# Substitutions in a minibinder against a Mycobacteriaceae AMP-binding enzyme

The target is an AMP-binding enzyme family protein from Mycobacteriaceae.

Target sequence: MAASSNPDRTAVVCGDVRLTTQQLSDLADGGAGVVAGSNAQHVAYVGTGGVMLPLLIFASARAGLAFTPINYRLSAEAIQTLIRRLPEPLVIADGRYRDMVGDVGRQTMLSDEFLAAAHTATPAAQVADPDAVAIVLFTSGTTSVPKAVELSHNNLTTYVTGTVDFDSAGPTTRR

Starting binder sequence: RLPRFVDARVRDGDRVANVRLDLSAPSPEDAFREVVRNHPDDFGEEDYSAGAAADFYEQLEQVVADYFFFFN

The two are predicted to dock like this:
Amino acid sequence: MAASSNPDRTAVVCGDVRLTTQQLSDLADGGAGVVAGSNAQHVAYVGTGGVMLPLLIFASARAGLAFTPINYRLSAEAIQTLIRRLPEPLVIADGRYRDMVGDVGRQTMLSDEFLAAAHTATPAAQVADPDAVAIVLFTSGTTSVPKAVELSHNNLTTYVTGTVDFDSAGPTTRR
Amino acid sequence: RLPRFVDARVRDGDRVANVRLDLSAPSPEDAFREVVRNHPDDFGEEDYSAGAAADFYEQLEQVVADYFFFFN
């Protein structure tokens, strides 16, 4: 178990920002509300990660949408092409990548705008569909036509269930 | 801590391949070479060049780690 005996352990550190597991979870509930209110069908992120990456993974999952981090090291043209391939995304971008995202004809928020909205939004949550796509990653953006790699919730939890002997119940009854 | 394998579905237009991604391979290039070997109709040499493979696996490891932390 990765957790210590302190349930208030820091879950994310990004520069001077520190969040406990509970703080990140509460923020993700608000973030799901922001995502739901946008009427988007996907969430995309262009940035360096930090608190945004776990926040958007969790918020997107709670809103029932797939999430795609886009490689910020790509050219502006490549980034914009990938965004346009996503189905009706809400695009979240760190401020330093605003110009790289440009005008892609998609709803766009800056990371700090998303964070502020998430702190005040009405929380949302859905029961996750385990067969739904949770994350989409692109294989390449510069040397070949990128392929979409789709990871369902079940895909992301299979290792935990597959490393333990099957004794009498399905994998989901082990903990 | 990361799982050793993550199953995924690779989509290229209407084409879909079910793959197993090895997070414990000696390098990202080695992991992707195994995928190409098992799915030669779906992947070419440019899909697993060292730079492309490294960037993809960096993202994959980050999202798997974050997902694992919150859902386990």
């Amino acid at each position: 178990m990765a957790a210590s005996s302190n349930p208030d352990r820091t879950a994310v550190v990004c520069g001077d920002v520190r969040l406990t597991t509970q703080q990140l979870s509460d923020l993700a509930d608000g973030g799901a509300g922001v995502v739901a209110g946008s009427n988007a069908q996907h969430v995309a992120y262009v940035g360096t990660g930090g608190v945004m990456l776990p926040l958007l993974i969790f918020a997107s999952a709670r809103a029932g949408l797939a999430f795609t981090p886009i490689n910020y090291r790509l050219s502006a043209e490549a980034i914009q092409t990938l965004i346009r391939r996503l189905p009706e995304p809400l695009v979240i971008a760190d401020g330093r990548y605003r110009d790289m995202v440009g005008d892609v004809g998609r709803q766009t928020m800056l990371s700090d705008e998303f964070l502020a909205a998430a702190h005040t939004a009405t929380p949302a949550a859905q029961v996750a569909d385990p067969d739904a796509v949770a994350i989409v990653l692109f294989t390449s953006g510069t040397t070949s036509v990128p392929k979409a790699v789709e990871l369902s919730h079940n895909n992301l939890t299979t290792y935990v269930t597959g490393t333990v002997d099957f004794d009498s119940a399905g994998p989901t009854t082990r903990r | 801590r990361l799982p050793r394998f993550v199953d995924a579905r690779v989509r290229d237009g209407d084409r879909v391949a079910n793959v197993r991604l090895d997070l414990s391979a000696p390098s990202p290039e080695d992991a992707f070479r195994e995928v190409v070997r098992n799915h030669p109709d779906d992947f070419g040499e440019e899909d697993y060049s060292a730079g492309a493979a490294a960037d993809f696996y960096e993202q994959l490891e980050q999202v798997v780690a974050d997902y694992f932390f919150f859902f386990n």

All complexes here are computer models, and the binding outcomes drawn from them are predictions, not measurements.

## D7W

The starting design is our first baseline. Its D7, on the first strand, hydrogen-bonds through its backbone to target N155, and this mutant puts tryptophan there.

Predicted affinity stays about the same. W7 keeps the hydrogen bond and adds no steady contact. A bond made by the backbone probably depends little on the side chain attached.

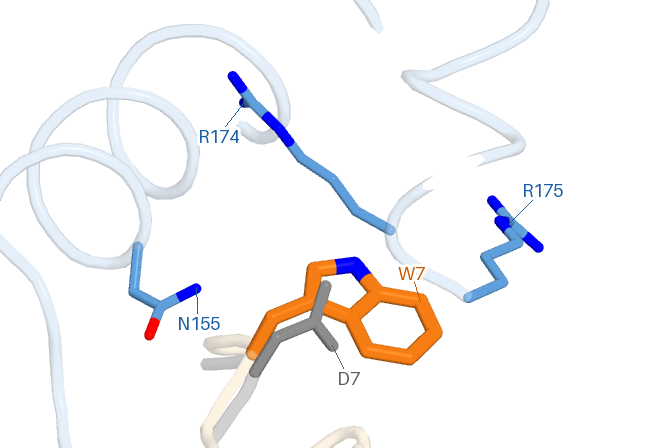
D7W near target N155, R174 and R175, with the old side chain in gray, the new one in orange and target residues in blue. Dashes in these pictures mark polar contacts in a single prediction; the text counts only contacts that most of the models share.

## D66E

D66, on the binder's second helix, rests against target P54 and I57. Glutamate lengthens it while keeping the negative charge.

The modelled interface is about as good as before. E66 also reaches target L53, while nearby binder residues trade contacts: Y67 gains packing but loses its hydrogen bond to target H153, and V63 loses packing. Either acid leaves a charge against a nonpolar patch, which may explain the tie.

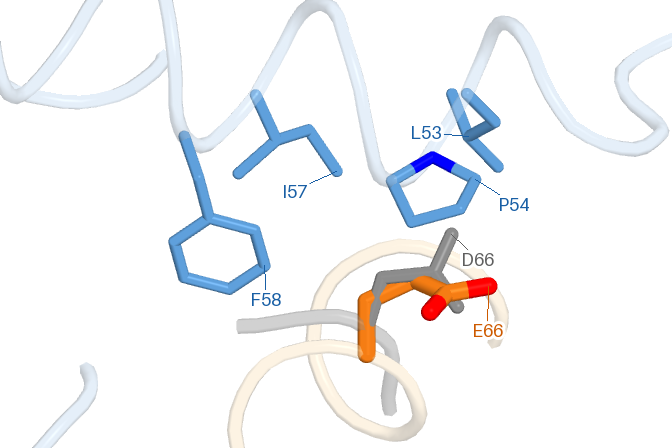
D66E beside target L53, P54, I57 and F58.

## D7I/F43R

Isoleucine replaces binder D7, the backbone partner of target N155. Arginine replaces F43, a loop residue lying against target K147.

Predicted affinity decreases, so the baseline stands. I7 keeps the hydrogen bond and adds packing on N155, but R43 finds no steady partner. The binder shifts, and its D47 loses a salt bridge to K147. A positive charge near that lysine is the likelier culprit, although neither substitution is tested alone.

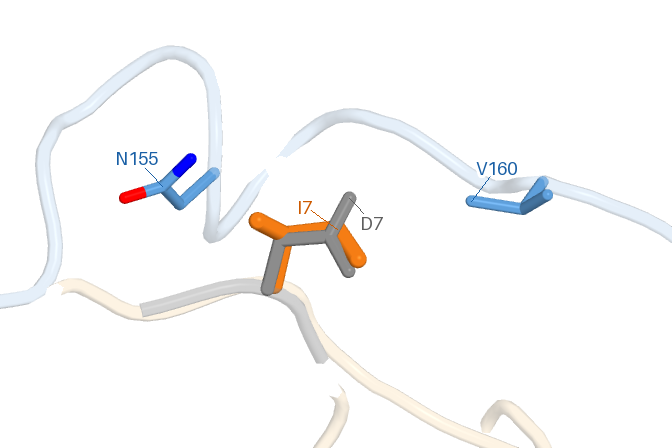
D7I with target N155 and V160.

## R4W/F70V

Binder R4, a loop residue with no steady target contact, becomes tryptophan. F70, which meets target L24, P54 and F58 from the second helix, shrinks to valine.

There is little change in predicted affinity. W4 settles against target Y159 and T163, while V70 keeps P54 and F58 but lets go of L24. Binder V63 and D66 also part from target I57. The gains and losses may cancel.

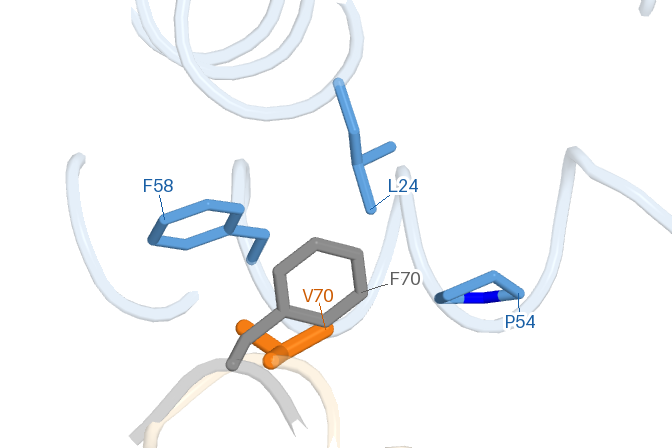
F70V among target L24, P54 and F58.

## D66A/F68H

On the second helix, alanine replaces D66, which touches target P54 and I57, and histidine replaces F68, which touches target V160.

The modelled interface improves, and this mutant becomes the baseline. A66 retains P54, and H68 retains V160. Farther away, binder P3 gains a backbone hydrogen bond to target Y159 and binder V6 meets target N155, though some other packing is lost. Removing an acid from a nonpolar patch could help, because charges are costly to take out of water, but the credit belongs to the pair.

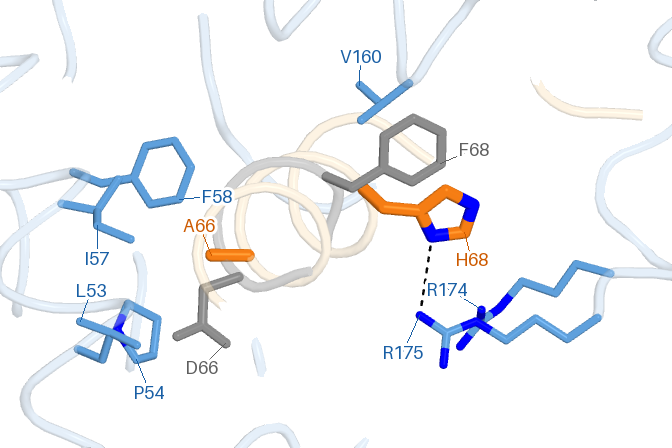
D66A/F68H with target residues including P54, I57, F58 and V160.

## E46D/F71L

Binder E46, a loop residue that only grazes the target's G141–S144 loop, is shortened to aspartate. F71, ending the second helix against target F58 and T157, becomes leucine.

Predicted affinity holds level, and neither substitution is kept. D46 makes a backbone hydrogen bond to target T142, and L71 exchanges F58 for target V160. Each position keeps its character, acidic or hydrophobic, which probably limits the effect.

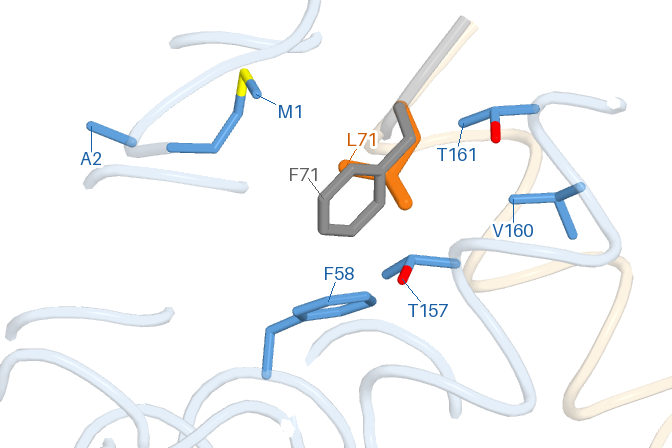
F71L from the double mutant, near target F58, T157, V160 and T161.

## F71L

Now leucine alone replaces binder F71, the ring that leans on target F58 and T157.

The mutant roughly matches the baseline in predicted affinity. L71 again touches target T157 and V160, suggesting that an aliphatic side chain serves this site about as well as an aromatic one.

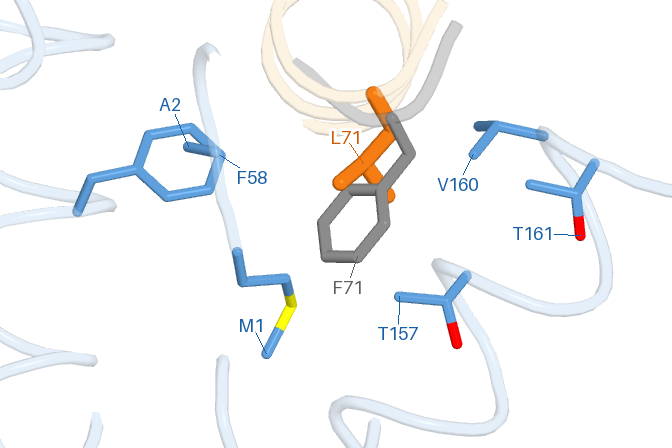
F71L alone, near target F58, T157, V160 and T161.

## P3R/F69L

P3, in the binder's opening loop, hydrogen-bonds through its backbone to target Y159 and packs against Y159, G162 and V164. It becomes arginine, while F69, on the second helix beside target A11 and T21, becomes leucine.

The modelled interface neither improves nor deteriorates appreciably. Yet R3 has no lasting contact, and L69 keeps only A11. The contacts do not explain why these losses cost so little.

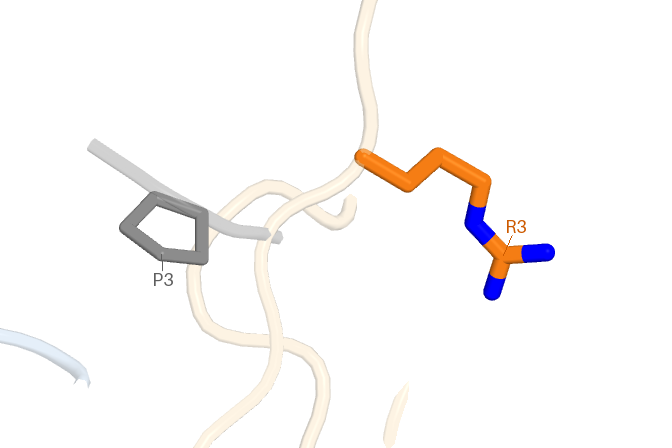
P3R, with the old binder overlaid on the new pose and no target residue close enough to draw.

## A66W

Binder A66 touches just target P54. Tryptophan puts a much larger side chain at this helical position.

Predicted affinity hardly moves, so alanine stays. W66 spreads across target V12, L53, P54, I57 and F58, while binder F71 loses F58. With small and large uncharged residues faring alike, extra contact here seems to bring no net benefit.

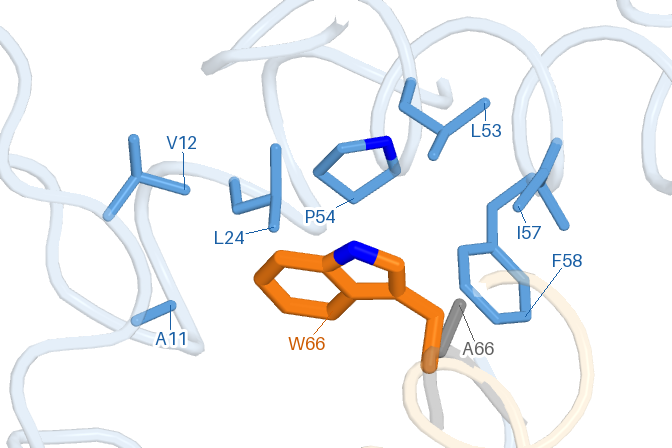
A66W among target residues including V12, L53, P54, I57 and F58.

## A8V/Q59E

Valine replaces A8, which sits on the first strand against target L151. Glutamate replaces Q59, which hydrogen-bonds from the second helix to the backbone of target P69.

Predicted affinity is far lower, and the mutant is dropped. V8 adds contact with target V149, whereas E59 loses the hydrogen bond and only skims the surface. An unpaired negative charge near a backbone carbonyl and target L137 is a plausible cause, but crowding by valine cannot be excluded.

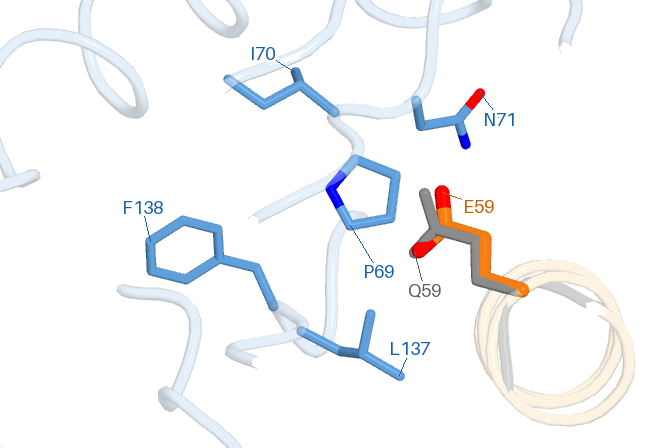
Q59E near target P69, I70, N71, L137 and F138.

## Q59I

Binder Q59, with its hydrogen bond to the target P69 backbone, now becomes isoleucine.

This leaves predicted affinity essentially unchanged. I59 cannot form that bond and instead nestles against target P69 and N71. The bond thus looks replaceable, so the previous mutant probably suffers from its charge or from A8V more than from the missing bond.

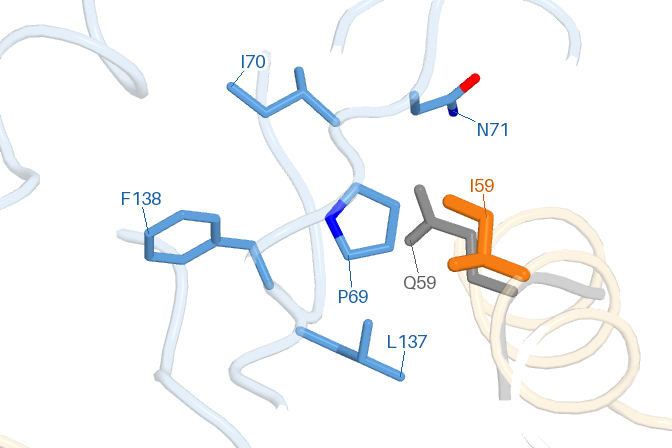
Q59I near target P69, I70, N71, L137 and F138.

## L2P/E46D

Proline replaces L2, which lies on target Y159 and V160 in the binder's opening loop. Aspartate again replaces binder E46, at the fringe of target G141–S144.

The modelled interface is on a par with the baseline's. P2 merely brushes target G162, and D46 hydrogen-bonds to target T143. Either the leucine's packing matters little or the new bond makes up for it.

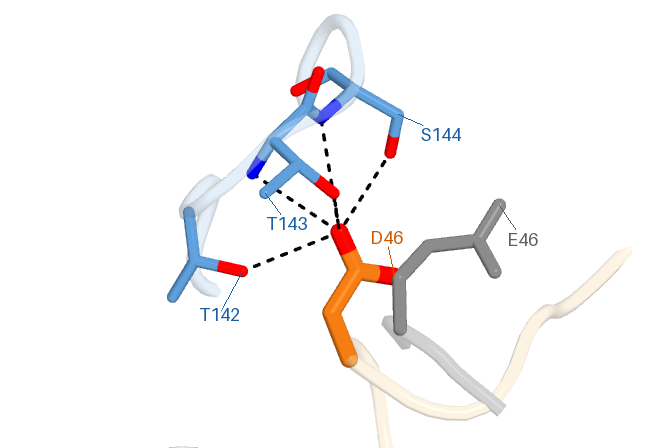
E46D beside target T142, T143 and S144.

## R1K

The binder's first residue shares a backbone hydrogen bond with target V164 and touches target F166. Swapping its arginine for lysine preserves the charge.

No real difference appears in predicted affinity. K1 is left only loosely near target G162 and V164. Chain ends are often mobile, so their contacts may be worth little.

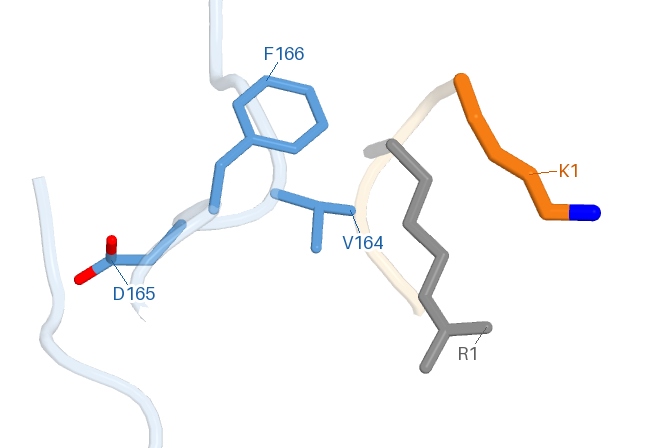
R1K near target V164, D165 and F166.

## D42F

D42, in a binder loop, makes only glancing contact with target K147. This mutant gives it a phenylalanine ring.

Predicted affinity increases, and D42F joins the baseline. F42 forms a backbone hydrogen bond to K147, and neighboring F43 regains its packing on that lysine. Binder F69 also trades target A11 for L24. Since the new bond uses the backbone, the ring may act indirectly by settling the loop.

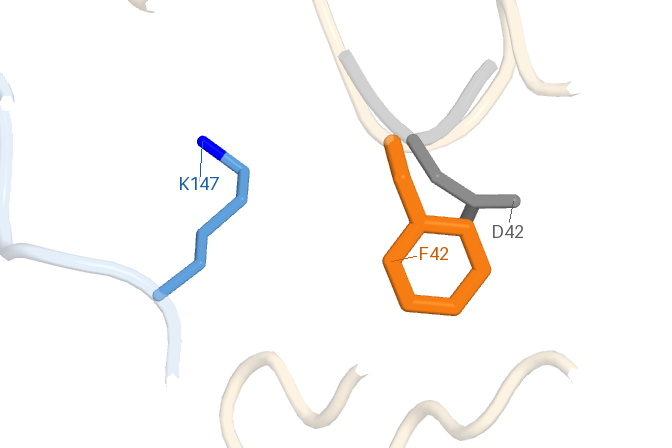
D42F beside target K147.

## D47Y/F69T

Tyrosine replaces D47, a loop residue salt-bridged to target K147. Threonine replaces F69, which now rests on target T20, T21 and L24 from the second helix.

The modelled interface improves, and both substitutions carry forward. Y47 packs against target T142, and their backbones hydrogen-bond. Binder E46 engages target G141, and binder F42 packs against K147. T69 touches target A11 and makes a backbone hydrogen bond to target R9. A closer fit between the binder and target loops may be responsible, but either substitution could supply the gain.

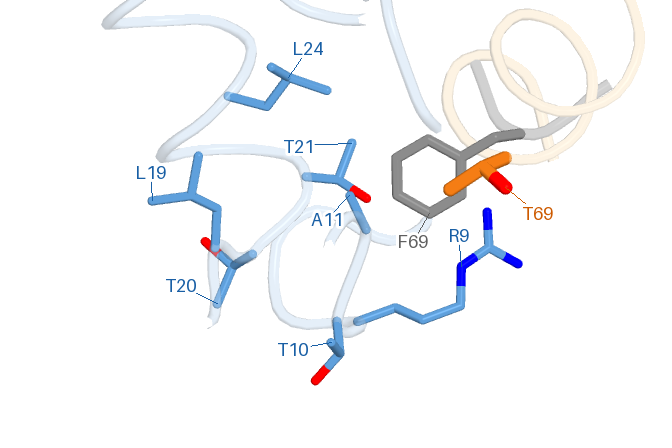
F69T with target residues including R9, A11, T20, T21 and L24.

## L2H/E46F

Histidine replaces binder L2, the loop residue against target Y159 and V160. Phenylalanine replaces binder E46, which in this baseline hydrogen-bonds to the backbone of target G141 and T142 and forms a salt bridge with target K147.

The modelled interface deteriorates, and the baseline is retained. H2 scarcely reaches target T163, and binder P3 loses its hydrogen bond to Y159. F46 lies against K147 but cannot reproduce the glutamate's polar bonds. That is the likelier cause, since L2P was tolerated, although in another pairing and on an earlier baseline.

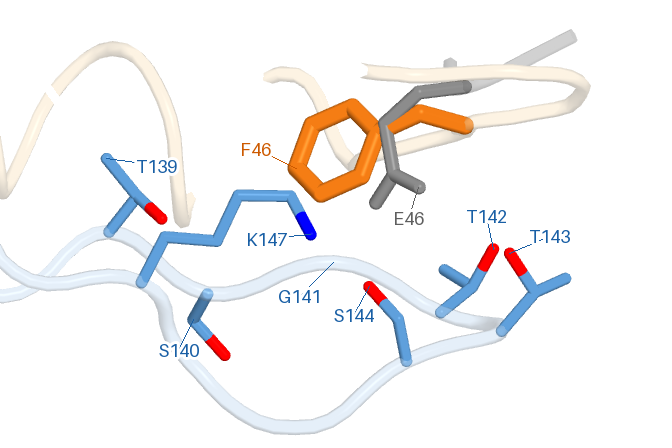
E46F beside target T139–S144 and K147.

## The top-ranked design

The best of the series carries D42F/D47Y/D66A/F68H/F69T. Its predicted affinity is far higher than the starting design's, and its interface is modelled with confidence.

Final binder sequence: RLPRFVDARVRDGDRVANVRLDLSAPSPEDAFREVVRNHPDFFGEEYYSAGAAADFYEQLEQVVAAYHTFFN

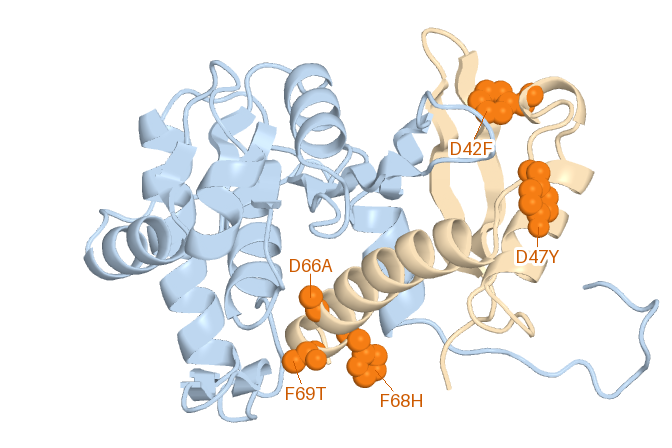
The final complex, with the target pale blue, the binder pale orange and the side chains of D42F/D47Y/D66A/F68H/F69T as orange spheres.

## What this target wants from a binder

The predictions favor a strand, a helix and a loop working together. On the strand, binder R9 and R11 pair with the backbone of target E150 and A148, and both form salt bridges with E150. On the helix, hydrophobic F56, L60 and V63 cover the region around target I135 and L137, while aromatic Y67 and F70 meet target F58. Most of these positions are never varied, so their roles are inferred from contacts.

In the loop, the models prefer phenylalanine to aspartate at binder position 42, with F43 alongside it against target K147. They also appear to favor an acid at 46, able to link K147 to the backbone of target G141 and T142. Tyrosine at 47 is favored together with threonine at 69.

Binder position 66 seems best uncharged, whether small or large, though alanine's gain comes jointly with H68. Position 59 accepts glutamine or isoleucine, 71 accepts phenylalanine or leucine, and the opening residues tolerate several changes.

The likely things to avoid, each inferred from a double mutant, are a negative charge at 59, a positive charge at 43 and a nonpolar ring at 46. Bulk alone, such as tryptophan at 7 or 66, does not raise predicted affinity.